Reading a nanobody interface one mutant at a time

The target is a DUF2750 domain-containing protein from Zetaproteobacteria, possibly a single domain of it.

Target sequence: MRYAPSETELTCLKGMDAAERLHYFITRSMECEEVWSLSNADGWAVREGDAGASIMVWPYRCLAEAFTMQGEHTDAVSLEHFVYHELNELSMNGIRLEILPDHRPGMVLSASELFQIFDRRMDDEQYFIEG

Starting nanobody, numbered sequentially along the chain: QVQLVESGGGLVQAGGSLRLSCAASGFTFEITVDHWYRQAPGKEREWVAAIRVNGRGPHYADSVKGRFTISRDNAKNTVYLQMNSLKPEDTAVYYCNVEVLVNEDDSEFYWGQGTQVTVSA

Backbone model:
């Protein structure tokens, strides 16, 4: 069973603005070593908006489940594959990331921007040190 | 002008080894990550491996982990893919792909022409 946040933790999230939720997402996805989003028959469920195409991402399955639409399901990828595979694919396709939306919109970043944040944090914390 | 040139592909028997190279030249912006991808006939492109320019954090698709090794020689601006214990399922055209940041929010992507790897039973 995947990590399920406590009610206290969920209450704290409701008090965070979009920038705080970005920071929370980075920290928790590194601790849990996975990223959740939504999938359909074609792959990640891409949302089209006035500002372009994006996917939504969360650190926990339960948060992603709240956003499922018909034909979608929650899906996870390891943090390693998210950062070094999925973000590269999303960047090449011009698909941005909406970070930890709740009843309010999340911060929207390009995949390159999000990659840079993860890559820097992983170097600083020696997360994927190889010799 | 920007170029990525793969080499090292060929025909090999199952259980054999090949070493692929991708030499990069002509870049005016810093390369951040080198990737290897592959595409078998009639299949979607599949990510294989990635390595940061500083050589840290090599990362692999599950299907190749433990058999393939990605590495980089910064003096030659070249990335390698050492492929051991090859299986017929590894048969594909292998491509190198680099992401180059042109500013904090934008990237350019470059692909090599590909090198064929064929693994016979």
């Amino acid at each position: 069973m995947r990590y399920a946040p406590s009610e206290t933790e969920l209450t704290c999230l409701k008090g965070m603005d979009a920038a705080e939720r970005l920071h929370y997402f980075i920290t928790r996805s590194m601790e849990c070593e996975e990223v959740w989003s939504l999938s359909n028959a074609d792959g990640w469920a891409v949302r089209e908006g006035d500002a372009g195409a994006s996917i939504m991402v969360w650190p926990y399955r339960c948060l992603a489940e709240a956003f499922t639409m018909q034909g979608e399901h929650t899906d996870a990828v390891s943090l390693e594959h998210f950062v070094y595979h999925e973000l590269n694919e999303l960047s090449m396709n011009g698909i941005r990331l909406e970070i930890l939306p709740d009843h309010r919109p999340g911060m929207v970043l390009s995949a390159s921007e999000l990659f840079q944040i993860f890559d820097r944090r992983m170097d600083d914390e020696q997360y994927f040190i190889e010799g | 002008q920007v170029q990525l040139v793969e080499s090292g592909g060929g025909l090999v028997q199952a259980g054999g080894s090949l070493r692929l190279s991708c030499a990069a030249s002509g870049f005016t912006f810093e390369i951040t990550v080198d990737h290897w991808y592959r595409q078998a006939p009639g299949k979607e492109r599949e990510w294989v491996a990635a390595i940061r320019v500083n050589g840290r954090g090599p990362h692999y698709a599950d299907s190749v982990k433990g058999r393939f090794t990605i590495s980089r020689d910064n003096a030659k601006n070249t990335v390698y893919l050492q492929m051991n214990s090859l299986k017929p399922e590894d048969t594909a055209v292998y491509y190198c792909n680099v992401e180059v940041l042109v500013n904090e929010d934008d990237s350019e992507f470059y692909w090599g022409q590909g090198t064929q790897v064929t693994v016979s039973a």

All structures here are computed models, and the binding outcomes are predictions drawn from them rather than measurements.

The first mutant is N54Q, in the binder's CDR2, where Asn54 only grazes the target's Asp123. Would you expect it to loosen the binder's modelled hold?

Prediction: No, the hold is about the same. Gln54 offers the same amide on a longer arm but finds no lasting partner. The starting design stays.

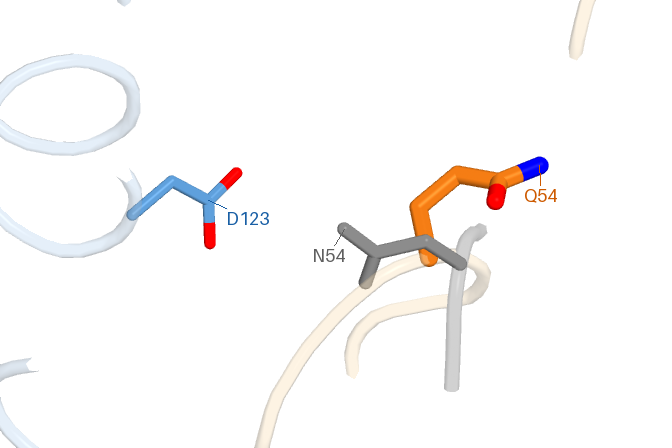
N54Q near the target's Asp123, with the old side chain in gray, the new one in orange and target residues in blue. These views use one predicted model apiece and draw its polar contacts as dashes; the discussion ignores those that don't recur across predictions.

The binder's His59, also in CDR2, hydrogen-bonds to the target's Glu80 and rests against Glu80, Tyr84 and Phe128. Which direction does the predicted affinity move with H59T?

Prediction: Downward, and the mutation is dropped. The mutant cannot be placed reliably on the target, so its contacts are unknown. Threonine is probably too short to replace a ring that both reaches a carboxylate and meets two aromatic side chains.

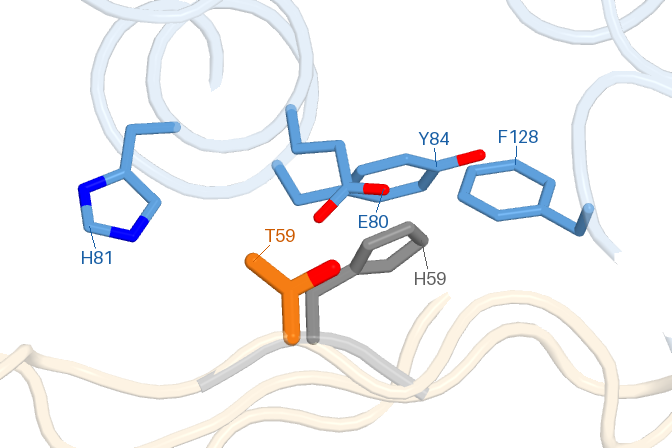
H59T with the target's Glu80, His81, Tyr84 and Phe128.

In the binder's CDR3, Glu99 hydrogen-bonds to the target's Ser112, while Phe109 lies against Ser91 and Met92. With E99Q/F109H, would the modelled binder hold on more firmly?

Prediction: Yes, more firmly, making this the best design so far. His109 keeps both of the old ring's contacts and adds hydrogen bonds to the target's Asn88 and Ser91. Gln99 only brushes Asn88 and Ser112, and the binder's His35 loses its bond to Asn88. A polar ring may suit this partly polar patch, though the two mutations must share the credit.

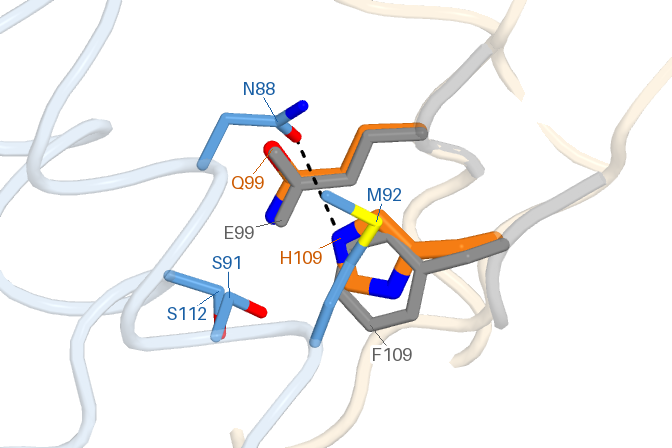
E99Q/F109H with the target's Asn88, Ser91, Met92 and Ser112.

Gly57 of the binder's CDR2 makes only glancing contact with the target's Phe128 and Glu130. If the G57N mutant were made, would it be expected to lose grip?

Prediction: No, its grip stays much the same. Asn57 skims the target's Tyr84, so there seems to be room for a side chain, but this one gains little. Glycine stays for now.

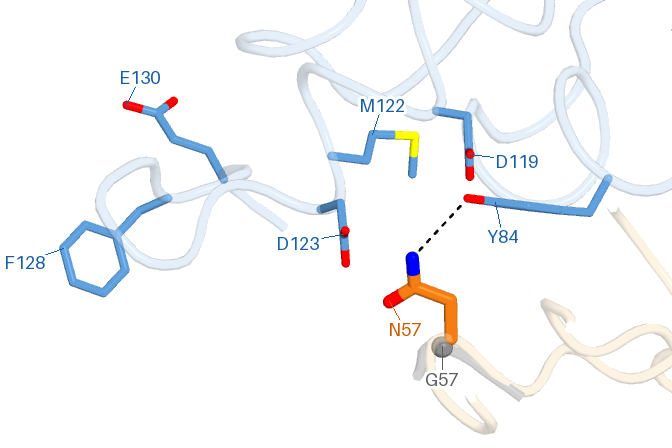
G57N with nearby target residues, including Tyr84, Phe128 and Glu130.

The binder's Leu101, in CDR3, leans on the target's Gln116. Does L101Q improve the modelled fit?

Prediction: No, binding is essentially unchanged, and leucine is retained. Gln101 keeps the contact and adds a hydrogen bond to Gln116. An amide must give up bonds to water to make such a bond, which may cancel the benefit.

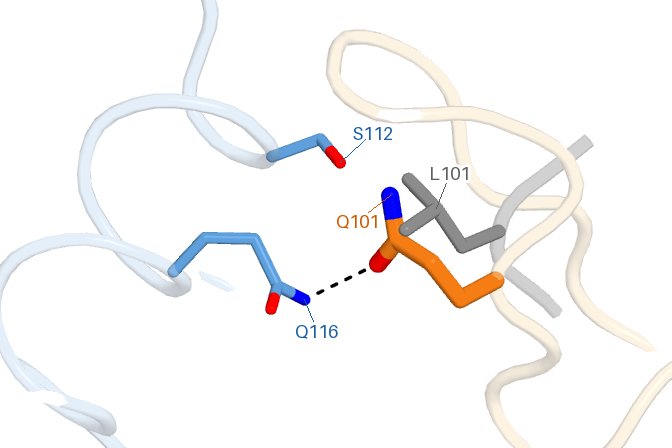
L101Q with the target's Ser112 and Gln116.

Further along CDR3, the binder's Asp106 just reaches the target's Ser112. Can you tell whether D106I improves or worsens predicted binding?

Prediction: Neither; it looks neutral and is not kept. Ile106 has the same faint contact with Ser112. Trading a charge for a hydrophobic group apparently does little here, at the fringe of the interface.

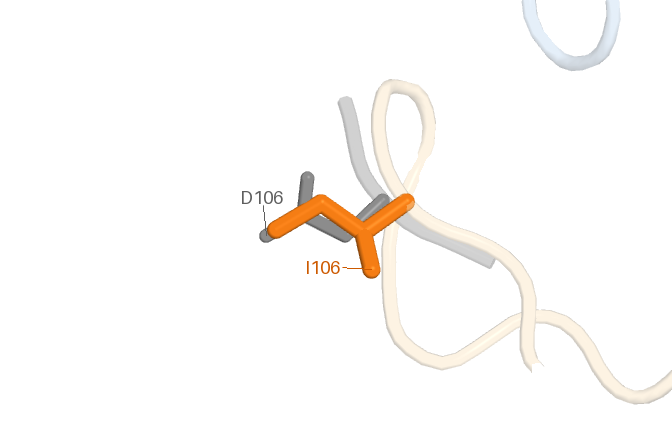
D106I, with no target residue close enough to be drawn.

Ile31, in the binder's CDR1, has no lasting contact with the target. Would you expect I31P to loosen the modelled hold?

Prediction: No, it tightens it, and this becomes the best design so far. Pro31 stays clear of the target too, but hydrogen bonds appear elsewhere: from the binder's His35 to Asn88, and from the backbones of its Asn103 and Asp105 to Gln116 and Ser110, respectively. Proline restricts the backbone and may help position the neighboring loops, an indirect effect that the contacts cannot confirm.

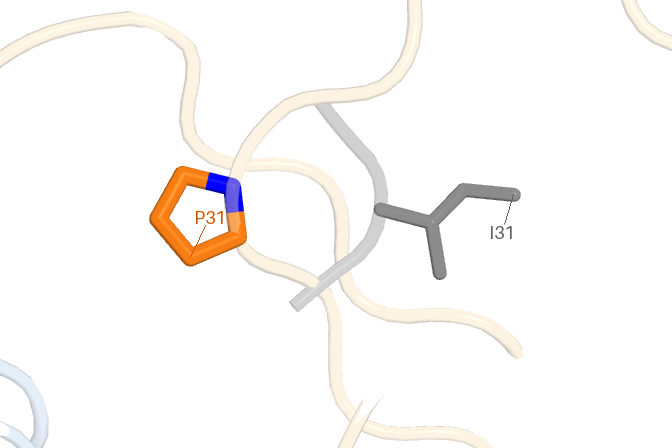
I31P, with the old binder laid onto the new pose and no target residue near enough to draw.

At the base of CDR3, the binder's Asn97 hydrogen-bonds to the target's Asn88. Which way does the predicted affinity move with N97S?

Prediction: Sharply downward, so asparagine stays. Ser97 no longer engages the target. The binder also loses His35's bond to Asn88, Tyr37's packing against Glu89 and Tyr60's backbone bond to His81, although its Ser107 gains a bond to Ser112. Serine is likely too short to sustain the hydrogen-bond network around Asn88.

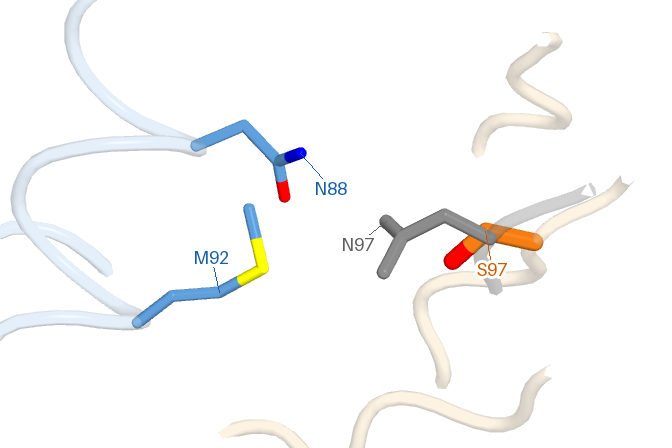
N97S with the target's Asn88 and Met92.

The binder's Val33, in CDR1, sits against the target's Phe115. Its Arg52, in CDR2, lies along Tyr84 and Asp119 and forms salt bridges with Asp119 and Asp123. Would V33F/R52H give a firmer hold in the model?

Prediction: No, a far weaker one, and the pair is discarded. Phe33 contacts Tyr84, Phe115 and Asp119, but His52 hardly reaches Asp119. The binder's Arg56 picks up a salt bridge to Asp119, while its His35 loses the bond to Asn88. Shorter and mostly uncharged, histidine is a poor substitute for arginine beside two aspartates, though crowding by Phe33 could also contribute.

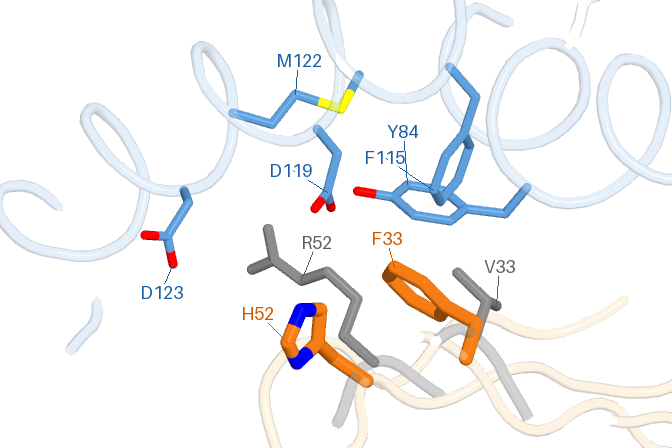
V33F/R52H with target residues including Tyr84, Phe115, Asp119 and Asp123.

The binder's His109 now hydrogen-bonds to the target's Asn88 and nestles against Ser91 and Met92. If the H109G mutant were made, would its predicted grip slip?

Prediction: Yes, considerably, so histidine stays. Gly109 makes no lasting contact, and the rest of CDR3 changes partners. Gln99 gains a bond to the target's Asn88 and Ser107 switches from Ser91 to Ser112, but the backbone bonds to Gln116 and Ser110 disappear. The ring probably both covers the target surface and braces the loop.

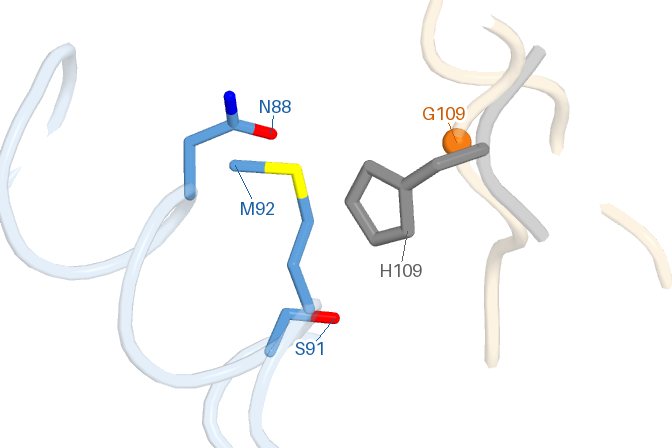
H109G with the target's Asn88, Ser91 and Met92.

In CDR3, the binder's Gln99 sits in light contact with the target's Asn88, Ser91, Ser112 and Phe115, and its Ser107 hydrogen-bonds to Ser91. Does Q99K/S107E improve the modelled complementarity?

Prediction: No, binding worsens greatly, and neither mutation is kept. No trustworthy arrangement of the complex emerges. Two long, charged side chains may be hard to accommodate against this uncharged patch, but either could be responsible.

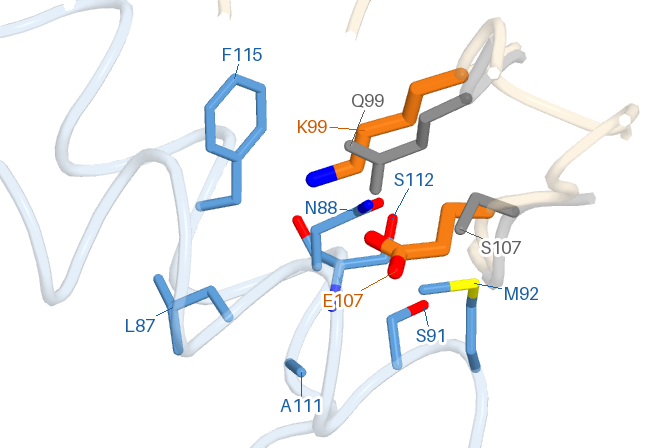
Q99K/S107E laid onto the earlier design's pose, with target residues including Asn88, Ser91, Ser112 and Phe115.

The binder's Glu104, in CDR3, hydrogen-bonds through its backbone to the target's Gln116. Can you tell whether E104Q helps or harms predicted binding?

Prediction: Neither, and glutamate remains. Gln104 makes the same backbone bond, which presumably does not depend on the side chain's charge.

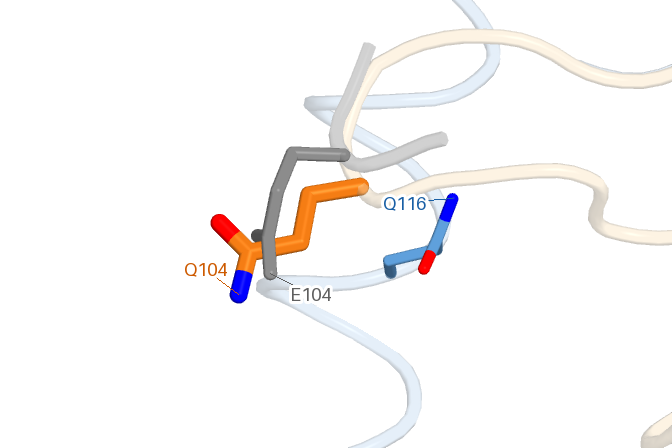
E104Q with the target's Gln116.

The mutant V33I/N97V changes two familiar binder residues: Val33, against the target's Phe115, and Asn97, bonded to its Asn88. Would you expect the modelled hold to loosen?

Prediction: Yes, by a wide margin, and the mutant is set aside. Ile33 still meets Phe115, but Val97 makes no lasting contact. As with N97S, the binder's His35 and Tyr60 lose their bonds to Asn88 and His81. A few new contacts around the target's Tyr84 and Asp119 do not compensate. The repeated pattern suggests that losing the amide at 97 matters, although Ile33 is not tested alone.

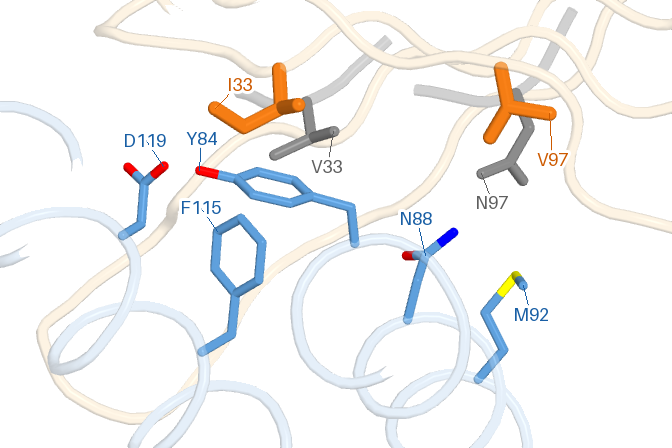
V33I/N97V with target residues including Tyr84, Asn88 and Phe115.

The binder's Gly57 is still only fleetingly near the target's Phe128. Its Asp105, in CDR3, makes a backbone bond to Ser110 and presses against Glu113, another negative residue. Which direction does the predicted affinity take with G57T/D105A?

Prediction: Upward, giving a new best design so far. Thr57 settles against Phe128, and Ala105 keeps the backbone bond without bringing a like charge to Glu113. The binder's Arg56 loses its salt bridge to Asp123. Added packing and relieved repulsion are both plausible reasons, and this mutant cannot separate them.

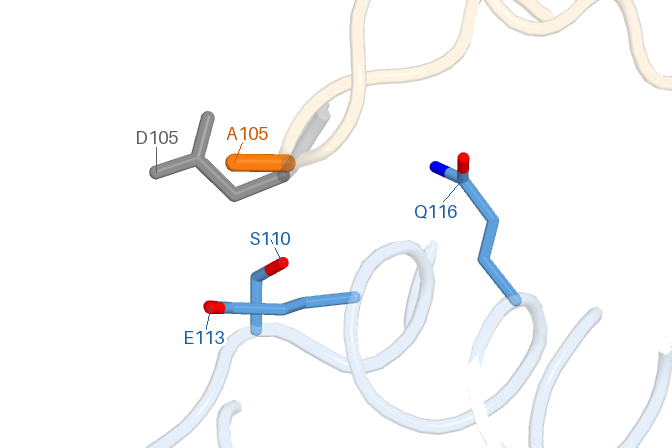
The D105A mutation with the target's Ser110, Glu113 and Gln116.

Now the binder's Thr57 rests on the target's Phe128, while its Asp106 brushes Ser112 and Gln116. Would T57A/D106L make the modelled binder hold more firmly?

Prediction: No, much less firmly, so both mutations are dropped. Ala57 still meets Phe128, Leu106 grazes Ser112, and the binder's Arg56 regains its salt bridge to Asp123. These contacts do not explain so large a loss. The earlier neutrality of D106I casts some suspicion on position 57, but that was a different side chain in a different design.

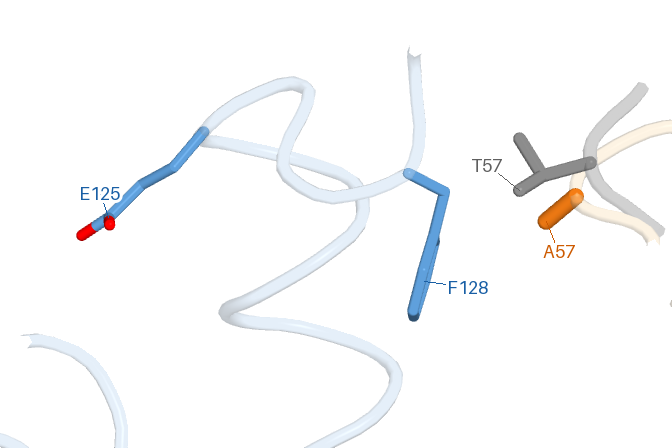
The T57A mutation with the target's Glu125 and Phe128.

The mutant T57L/E104L replaces the binder's Thr57, against the target's Phe128, and its Glu104, whose backbone bonds to Gln116. If it were made, would it be expected to lose grip?

Prediction: Yes, a great deal, and it is not carried forward. Leu104 keeps the backbone bond, but Leu57 contacts Tyr84 and Met122 instead of Phe128. The binder's Trp47 comes away from Tyr84 and its His109 from Ser91, despite new contacts with the target's Asp123 and Phe115. The bulkier Leu57 may nudge the binder out of place, though Leu104 cannot be cleared.

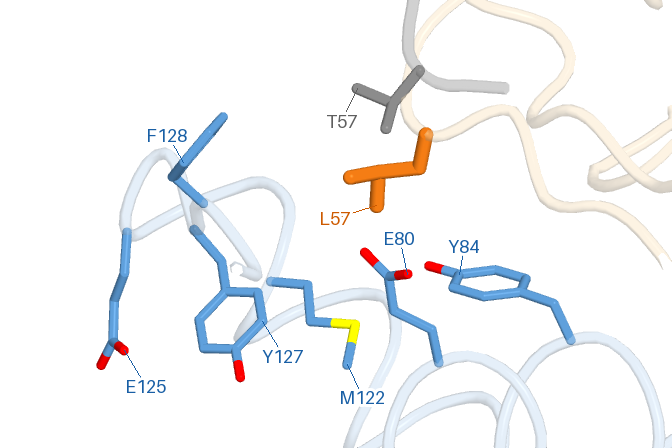
The T57L mutation with target residues including Tyr84, Met122 and Phe128.

Arg56, in the binder's CDR2, has no persistent partner on the target in the best design so far. Does R56G improve the modelled fit?

Prediction: No, binding is about the same, and arginine stays. Gly56 has no partner either. The arginine's salt bridges come and go between mutants, and it appears dispensable here.

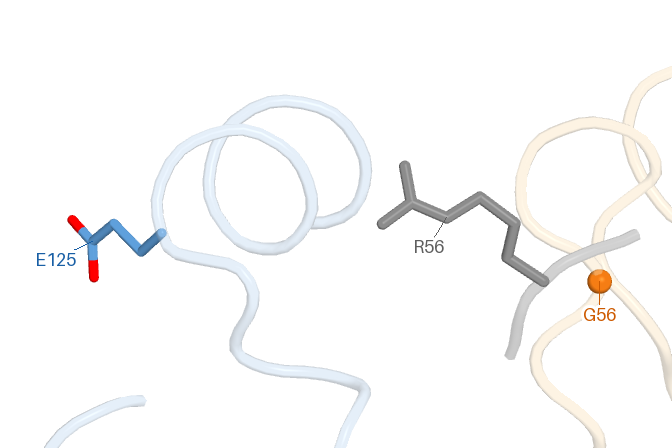
R56G with the target's Glu125.

The binder's Leu101 still leans on the target's Gln116. Can you tell whether L101F improves or worsens predicted binding?

Prediction: It improves it, and the mutation is kept. Phe101 spreads across the target's Ser112, Phe115 and Gln116. A broad aromatic ring probably covers helix surface that neither leucine nor glutamine reaches as well.

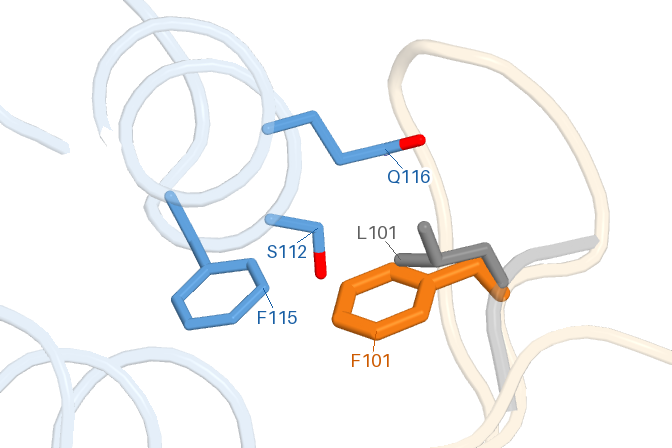
L101F with the target's Ser112, Phe115 and Gln116.

That mutant is the best design overall. It carries I31P/G57T/E99Q/L101F/D105A/F109H, has a confidently modelled interface and is predicted to bind far better than the starting nanobody.

Final sequence: QVQLVESGGGLVQAGGSLRLSCAASGFTFEPTVDHWYRQAPGKEREWVAAIRVNGRTPHYADSVKGRFTISRDNAKNTVYLQMNSLKPEDTAVYYCNVQVFVNEADSEHYWGQGTQVTVSA

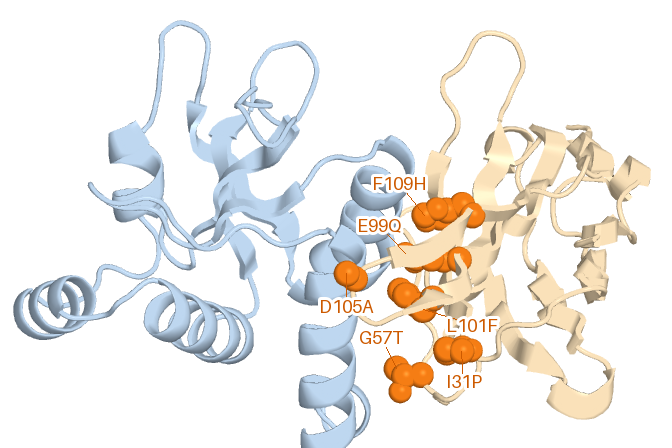
The final complex, with the target in pale blue, the binder in pale orange and side chains that differ from the start as orange spheres.

What does this target want from a binder? Along its helical stretch from Glu80 to Met92, the predictions favor polar side chains that reach Asn88: the binder's Asn97 and His109, supported by His35 and Tyr37. They also favor His59, which bridges the target's Glu80, Tyr84 and Phe128. The binder's framework residues Trp47 and Trp111 add aromatic packing, though neither is varied here.

Along the target's stretch from Ser112 to Asp123, the favored designs place the binder's Val33 against Phe115, an aromatic ring at 101 and a long, positive Arg52 by Asp119 and Asp123. The CDR3 backbone bonds to Ser110 and Gln116, perhaps helped from a distance by Pro31. Threonine at 57, uncharged alanine at 105 and glutamine at 99 are favored too, each on the evidence of paired mutations.

The predictions argue against shortening the binder's side chains at 59, 97 or 109, and against the combinations that remove Arg52, replace Thr57 or put lysine at 99 with glutamate at 107. The single changes tried at 54, 56, 104 and 106 make little predicted difference.